Fitting an antibody Fv to a RelE family toxin

The starting design is an antibody Fv modelled against a type II toxin-antitoxin system RelE family toxin from Desulfovibrionaceae. All structures are computed, as is every verdict on whether binding rises, falls or holds; nothing is measured.

Target: MVRIEILKKAHRQLGKLPAAESDAIDDAIDALPSWPNCRNVKKLTDRAGYRLRAGAYRVFFQVEDGKVVITEVKKRNERTY

Starting design: VH: EVKLVESGGGLVKPGGSLKLSCAASGFTVSSYDMSWVRQTADKRLEWVASIYYDGSIYYSGSVKGRFTISRDIARNILYLQMSSLRSEDTAMYYCARYLRYLPSKFHWGQGTLVTVSS VL: DVVVTQTPLSLPVSLGDQASISCRSSEVDVDSQGYYFIEWYLQKPGQSPKLLIYKAEFQAPGVPDRFSGSGSGTDFTLKISRVEAEDLGVYYCFDKSPSSSKFGGGTKLEIK

Predicted starting complex, target first:
């Protein structure tokens, strides 16, 4: 099982979620310790890393040194920059 | 929709026993860390016991050896078996669920009252 | 055992004031990333406690930006930049240890 780290920016974005979305996003993140055997993931084309689909949200992550590092959590229609 | 409903509280004499239940819906109790927390009449909050999703169990020193936390995965229920009850165990008992990656205490039930009185 | 000391026990304010509540833990508890196991809760009359701040500094979902947490080592602070009527109630800090957890004694935020 691969370890999950969450960057400070991603922690702040998680805190901005509506309470109703929290379970789905937590469940989606819990699929990532099985990397690379994960569903709902796509490799990004315009930057390094991956995105995980979690309901109305996307979870951006990179894989480094045998761990998954969550970098951002954004609603699907929001810019990632 | 996530719901937690506590039940099984009541009036009991010192030395007695009670079994509290927390019926969960909208999630599977074995997939999350679950806890019992109590609030005494003076409004102090006290952590009582936790069962982690991997099955690890921890008790506060004040209840260790007297209380047993458990879960029935098939019925989706968290339990607190209380024995050798004392007057200081009088409190409102809450069931709480922790998420794994988001804030550790996201959802609390409404509580069930336990009164230990001679 | 962990000892968690919360001050003040009662904090009378006027609406619009800043408010500051202190929490001191007898132990330094950090996760594998170095984040503190300090949480802040608000309990309004007749309600269950509601999480405000986790890992000492991050707002929980739905918490207004006027709430902030800070601190390090053994000393932590919850600040409310401008108190509103909905902020009144009892505040608790919580030091979550892997095998033992402890709430502070509470701080009642109330109108002068």
């Amino acid at each position: 099982m691969v370890r999950i780290e969450i960057l400070k920016k991603a922690h702040r974005q998680l805190g901005k979620l509506p309470a109703a979305e929290s379970d789905a996003i937590d469940d989606a993140i819990d699929a990532l310790p099985s990397w690379p055997n994960c569903r709902n993931v796509k490799k990004l084309t315009d930057r390094a890393g991956y995105r995980l689909r979690a309901g109305a949200y996307r979870v951006f992550f990179q894989v480094e040194d045998g761990k998954v590092v969550i970098t951002e959590v954004k609603k699907r229609n929001e810019r990632t920059y | 929709e996530v719901k937690l409903v506590e039940s099984g509280g009541g009036l009991v004499k010192p030395g007695g026993s009670l079994k509290l239940s927390c019926a969960a819906s909208g999630f599977t109790v074995s997939s999350y860390d679950m806890s019992w927390v109590r609030q005494t009449a003076d409004k102090r909050l006290e952590w009582v016991a936790s069962i982690y999703y991997d099955g690890s169990i921890y008790y506060s020193g004040s209840v260790k050896g007297r209380f047993t936390i458990s879960r029935d995965i098939a019925r989706n229920i968290l339990y607190l078996q209380m024995s050798s009850l004392r007057s200081e165990d009088t409190a409102m008992y809450y069931c709480a669920r922790y998420l794994r990656y988001l804030p550790s205490k996201f959802h609390w039930g409404q509580g069930t009252l336990v009164t230990v009185s001679s | 055992d962990v000892v968690v000391t919360q001050t003040p026990l009662s904090l009378p304010v006027s609406l619009g004031d800043q408010a500051s509540i202190s929490c001191r833990s007898s132990e330094v508890d950090v996760d594998s990333q170095g984040y503190y196991f300090i949480e802040w809760y608000l309990q309004k009359p007749g309600q269950s406690p509601k999480l405000l701040i986790y890992k000492a500094e991050f707002q929980a979902p739905g918490v207004p930006d006027r709430f902030s947490g800070s601190g390090s080592g053994t000393d932590f602070t919850l600040k409310i930049s401008r108190v509103e009527a909905e902020d009144l109630g009892v505040y608790y800090c919580f030091d979550k240890s892997p095998s033992s957890s402890k709430f502070g004694g509470g701080t009642k935020l109330e109108i002068k």

H: and L: mark the binder's heavy and light chains, each numbered sequentially, and unprefixed residues belong to the target. CDR-H3 lies against an acidic helix, where H:R100 forms salt bridges with D26, D27 and D30. H:L99 rests on S22 and D26, while H:Y101 and H:L102 reach hydrophobic residues including I4, L14 and I29. The light chain meets a basic patch, with L:E57 pairing with K8 and L:F58 lying against K8, H11 and R12. Each trial is compared with the parent sequence, the best design so far.

Does binding rise after H:L99N+H:F106S?

Prediction: No, it stays flat. The asparagine gives up leucine's contact with S22 but keeps D26 and hydrogen-bonds to D23, which the new serine only grazes. The gains and losses may cancel, and the parent stays.

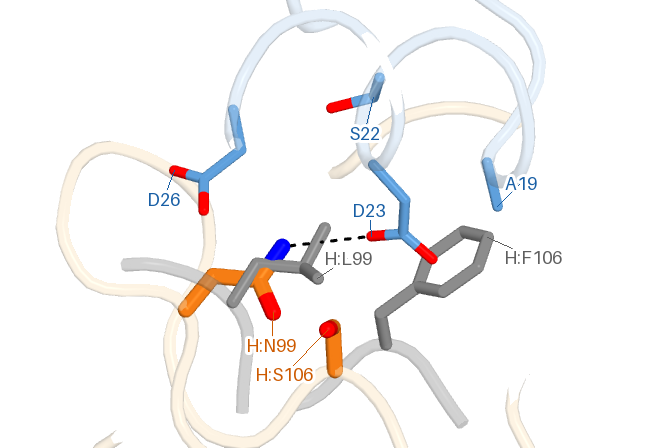
H:L99N+H:F106S near A19, S22, D23 and D26, with old side chains gray, new ones orange and target residues blue. These views use one predicted model apiece and draw its polar contacts as dashes; the text counts only contacts that most of the models share.

Before H:Y101I goes on the order sheet, does it hurt binding?

Prediction: No, it is essentially neutral. Tyrosine packs against I4, I6, I29 and D30, hydrogen-bonding to D30 and, through its backbone, D26. Isoleucine touches only I4 and P33, but the light chain gains contacts with H11, L17 and S22, perhaps compensating. Tyrosine is retained.

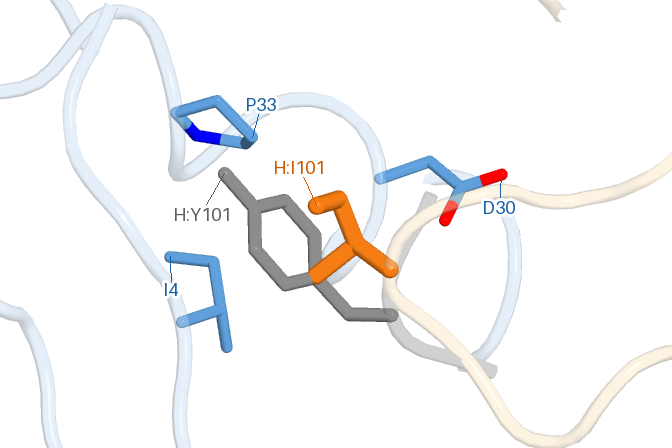
H:Y101I with I4, D30 and P33, the old binder laid onto the new pose.

Would the L:Q33N variant bind less well than the parent?

Prediction: No, about as well. The shorter amide in CDR-L1 still leans on E5 but loses the hydrogen bond to the I6 backbone, suggesting that this bond is dispensable here. The parent is unchanged.

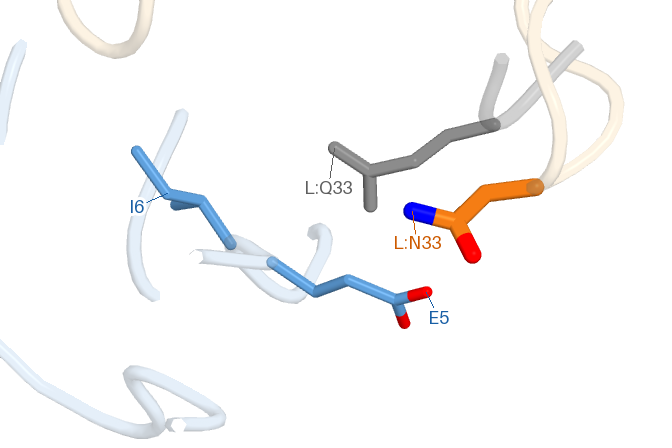
L:Q33N beside E5 and I6.

Is binding stronger after H:K105N+L:P61V?

Prediction: Yes, it rises, and this becomes the parent. In CDR-L2, proline only skims the surface from L14 to S22, whereas valine settles against G15, L17 and A19. H:105 goes from no steady contact to brushing A19. Valine's hydrophobic fit is a plausible cause, but the two mutations' shares are unknown.

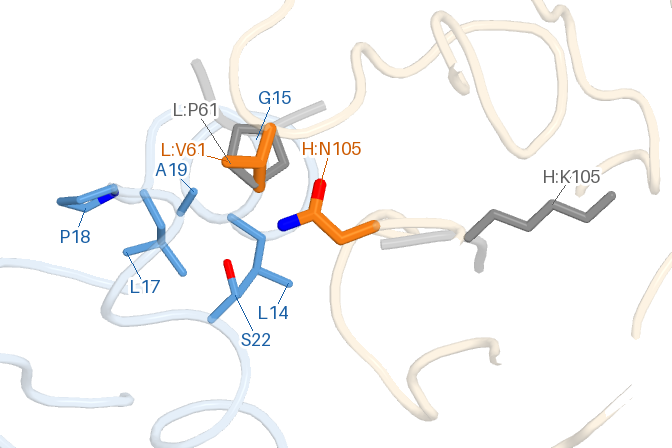
H:K105N+L:P61V near L14, G15, L17, P18, A19 and S22.

If I order H:R100K, does it hurt binding?

Prediction: Yes, binding suffers. Lysine keeps the backbone hydrogen bond to D26 and the salt bridge with D30, but loses the bridges to D26 and D27. Arginine's broad guanidinium group probably suits clustered carboxylates better than a single amine does, and it stays.

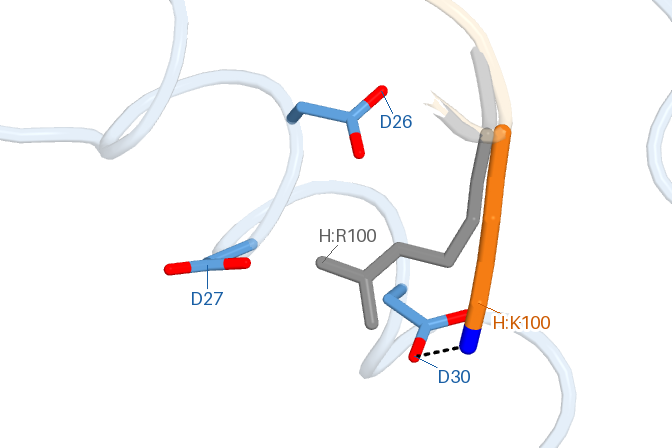
H:R100K facing D26, D27 and D30.

Would L:V61Q bind less well than the parent?

Prediction: Yes, less well. Glutamine still lies against L17 and A19, but a backbone-to-backbone hydrogen bond replaces the packing on G15. A long polar side chain seems a poorer match for this nonpolar patch, so valine remains.

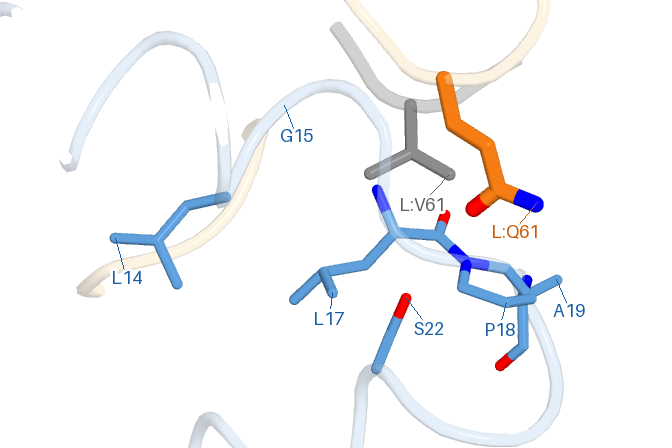
L:V61Q near L14, G15, L17, P18, A19 and S22.

Does binding rise after L:A60S?

Prediction: No, it stays flat. Both alanine and serine merely graze G15, and the added hydroxyl finds no partner on the target. The parent stands.

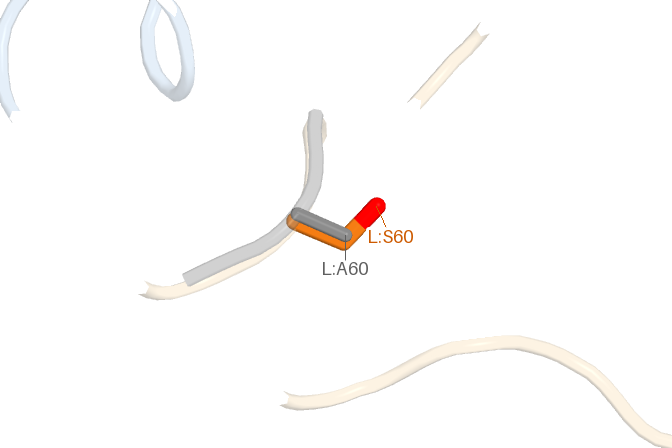
L:A60S, with no target residue close enough to draw.

Before I order H:L99I, does it hurt binding?

Prediction: Yes, binding suffers. Isoleucine loses leucine's contacts with S22 and D26, and neighbouring H:R100 loses its backbone hydrogen bond to D26. Branching next to the backbone may disturb the loop's fit. Leucine stays.

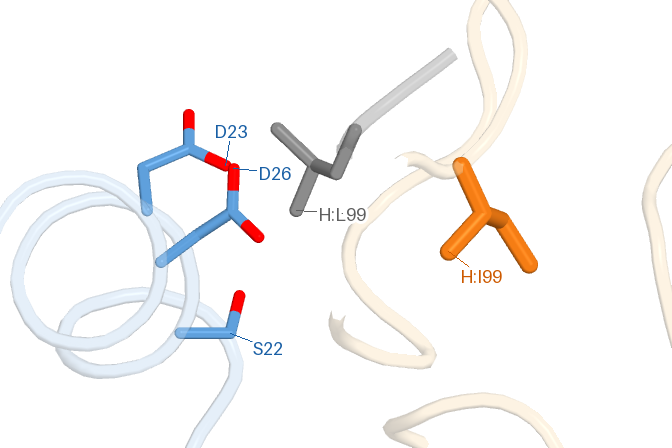
H:L99I near S22, D23 and D26.

Would the H:S104T variant bind less well than the parent?

Prediction: No, it would bind better, and it is carried forward. Serine makes no steady contact, whereas threonine packs against L14 and hydrogen-bonds to S22. Its methyl and hydroxyl groups appear to suit this meeting of nonpolar and polar surface. H:Y101 and H:L102 also gain packing, although the salt bridges from H:R97 to D23 and H:R100 to D26 disappear.

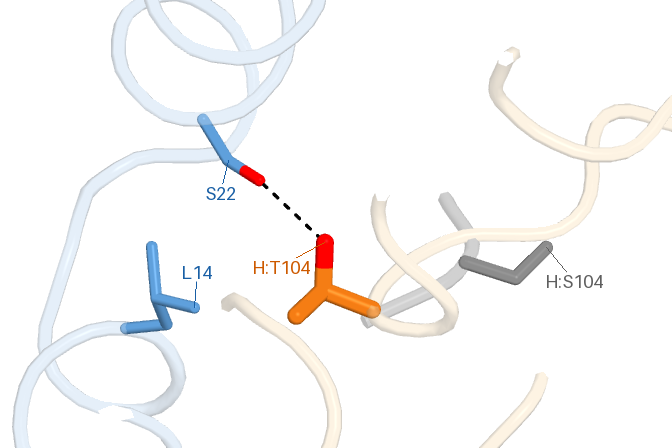
H:S104T beside L14 and S22.

Does binding go up with H:L99G+L:Q33N?

Prediction: No, it falls, and the pair is dropped. Glycine hardly reaches D26, and the packing just gained by H:Y101 and H:L102 is lost. The asparagine hydrogen-bonds to the backbone of I4 instead of I6. Since L:Q33N alone is neutral in an earlier parent, the flexible glycine is the likelier cause.

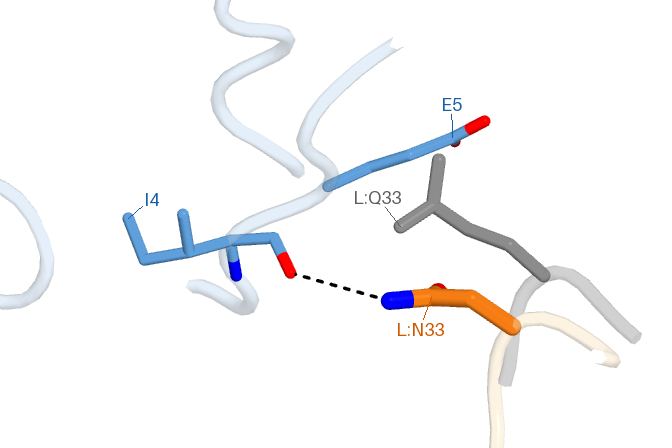
L:Q33N beside I4 and E5, the old binder laid onto the new pose.

If H:L99Y+H:Y101G goes on the order sheet, does it hurt binding?

Prediction: Yes, binding suffers badly. The pair puts a bulky ring where leucine meets D26 and removes the ring covering I4 and I29. No reliable bound arrangement emerges, so new contacts cannot be read, nor the two effects separated. The parent stays.

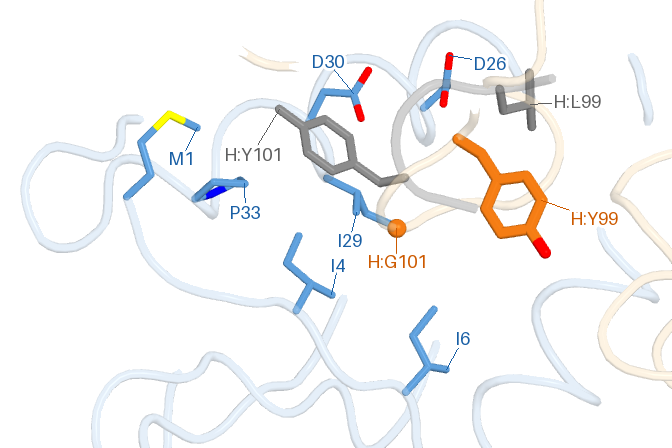
H:L99Y+H:Y101G near M1, I4, I6, D26, I29, D30 and P33.

Would H:V29I+H:F106I bind less well than the parent?

Prediction: No, it would bind better, making it the new parent. Neither position, in CDR-H1 and CDR-H3 respectively, steadily touches the target before or after. Elsewhere H:P103 gains contact with H11, and L:S32 loses a hydrogen bond to E5. An effect on loop shape is possible, but the contacts do not explain the gain.

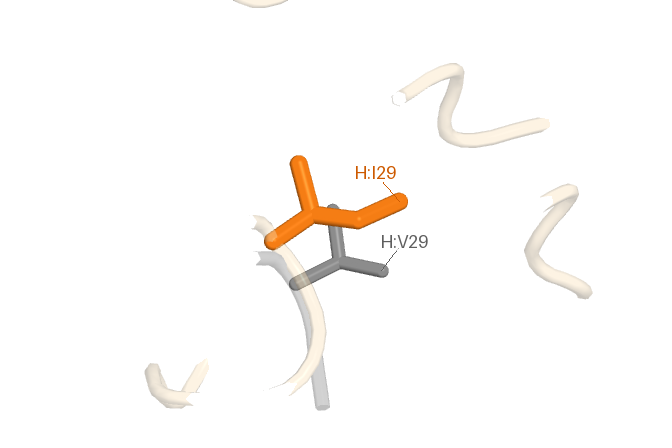
H:V29I, with no target residue close enough to draw.

Does binding rise when H:L99G+L:Q33N is made in this parent?

Prediction: No, it falls sharply. The asparagine keeps the E5 contact, but glycine again gives up packing against D26, and H:P103 leaves H11. A regained salt bridge from H:R97 to D23 evidently does not compensate, and the pair is discarded.

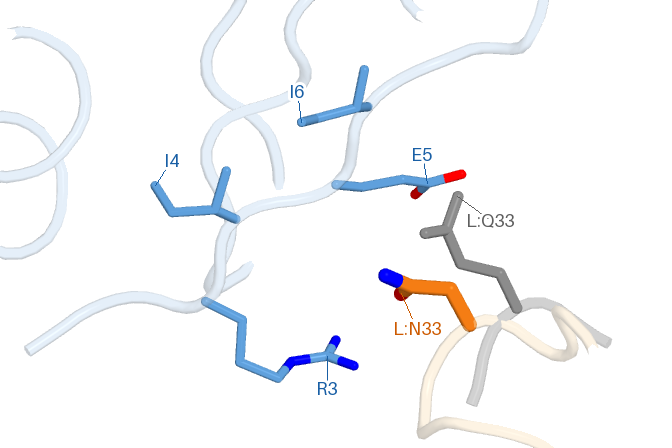
L:Q33N near R3, I4, E5 and I6.

Before ordering H:Y101R+L:F58K, should I expect it to hurt binding?

Prediction: Yes, severely, and no dependable pose is found. Arginine replaces the ring lying against I4, I29 and P33, while lysine replaces the ring against K8 and H11. Positive charge could be unwelcome both on the hydrophobic patch and beside K8, though either mutation might dominate. Neither is kept.

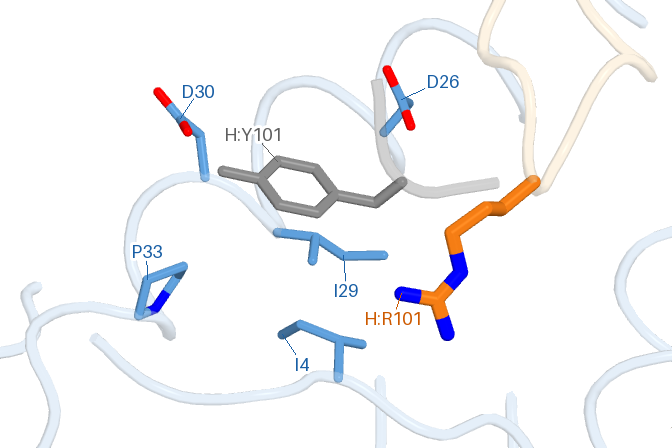
H:Y101R with I4, D26, I29, D30 and P33, the variant laid onto the earlier design's pose.

Would H:Y101G alone bind less well than the parent?

Prediction: Yes, far less well, with no convincing placement on the target. Glycine has nothing to replace tyrosine's packing or its hydrogen bond to D30. Given that isoleucine is tolerated in an earlier parent, hydrophobic bulk seems more important than the hydroxyl. Tyrosine stays.

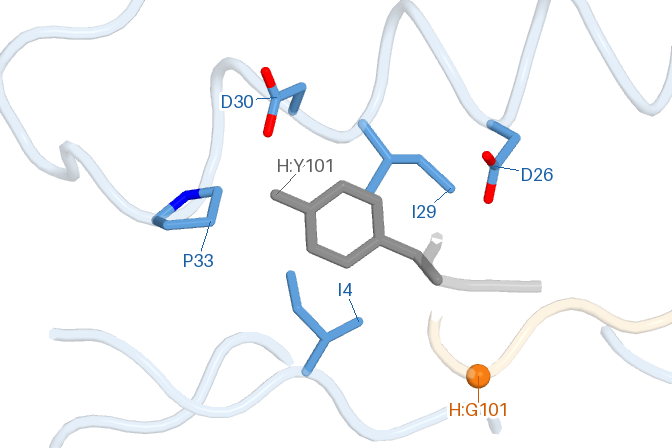
H:Y101G with I4, D26, I29, D30 and P33, the variant laid onto the earlier design's pose.

Is binding stronger after L:F58N+L:A60N?

Prediction: No, it drops steeply, and the complex has no trustworthy pose. Losing the ring against K8 and H11 is the likelier cause, since L:A60 only brushes G15 and tolerates serine, but neither asparagine is tested alone. The parent stands.

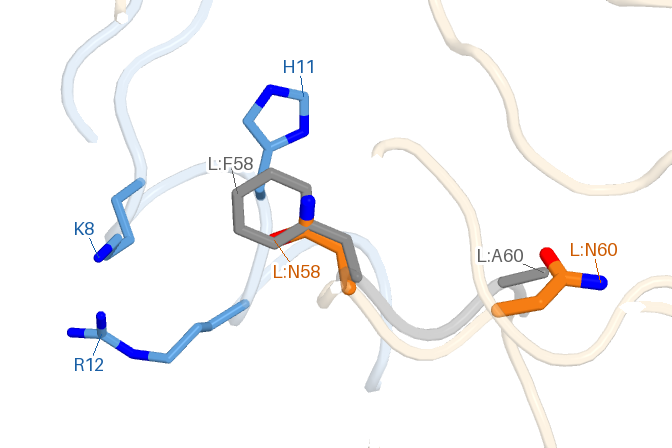
L:F58N+L:A60N near K8, H11 and R12.

The best design overall carries H:V29I+H:S104T+H:K105N+H:F106I+L:P61V. It is predicted to bind far better than the start, with a confidently modelled interface.

Final design: VH: EVKLVESGGGLVKPGGSLKLSCAASGFTISSYDMSWVRQTADKRLEWVASIYYDGSIYYSGSVKGRFTISRDIARNILYLQMSSLRSEDTAMYYCARYLRYLPTNIHWGQGTLVTVSS VL: DVVVTQTPLSLPVSLGDQASISCRSSEVDVDSQGYYFIEWYLQKPGQSPKLLIYKAEFQAVGVPDRFSGSGSGTDFTLKISRVEAEDLGVYYCFDKSPSSSKFGGGTKLEIK

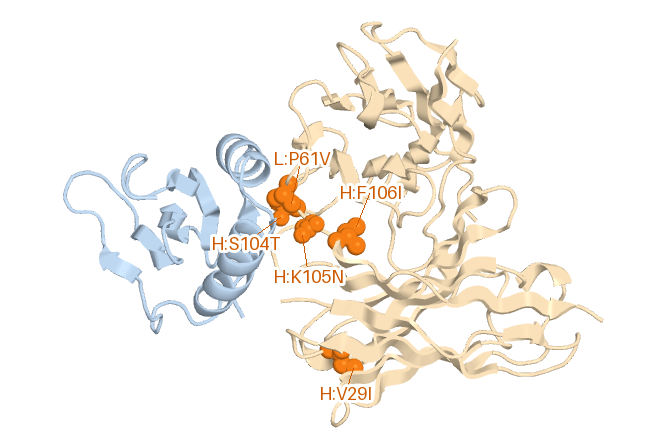
The final complex, with the target pale blue, the binder pale orange and side chains that differ from the start as orange spheres.

For this target, the predictions favor a CDR-H3 that combines positive charge with hydrophobic packing. That means arginine at H:100 by the aspartates, a substantial hydrophobic side chain such as tyrosine at H:101 against I4 and P33, and threonine at H:104 by L14 and S22. Leucine at H:99 rests on D26, though asparagine is tolerated alongside H:F106S. H:L102, never varied, packs against L14, I25 and I29 and joins H:R100 and H:Y101 in gripping D26 through backbone hydrogen bonds.

On the light chain, they favor keeping the aromatic L:F58 against K8 and H11, beside the L:E57 salt bridge, and a compact hydrophobic residue at L:61 near A19. They argue against glycine at H:101, lysine at H:100, isoleucine at H:99 and glutamine at L:61. Glycine at H:99 and polar replacements at L:58 also look unfavorable, although these appear only in combination with other mutations.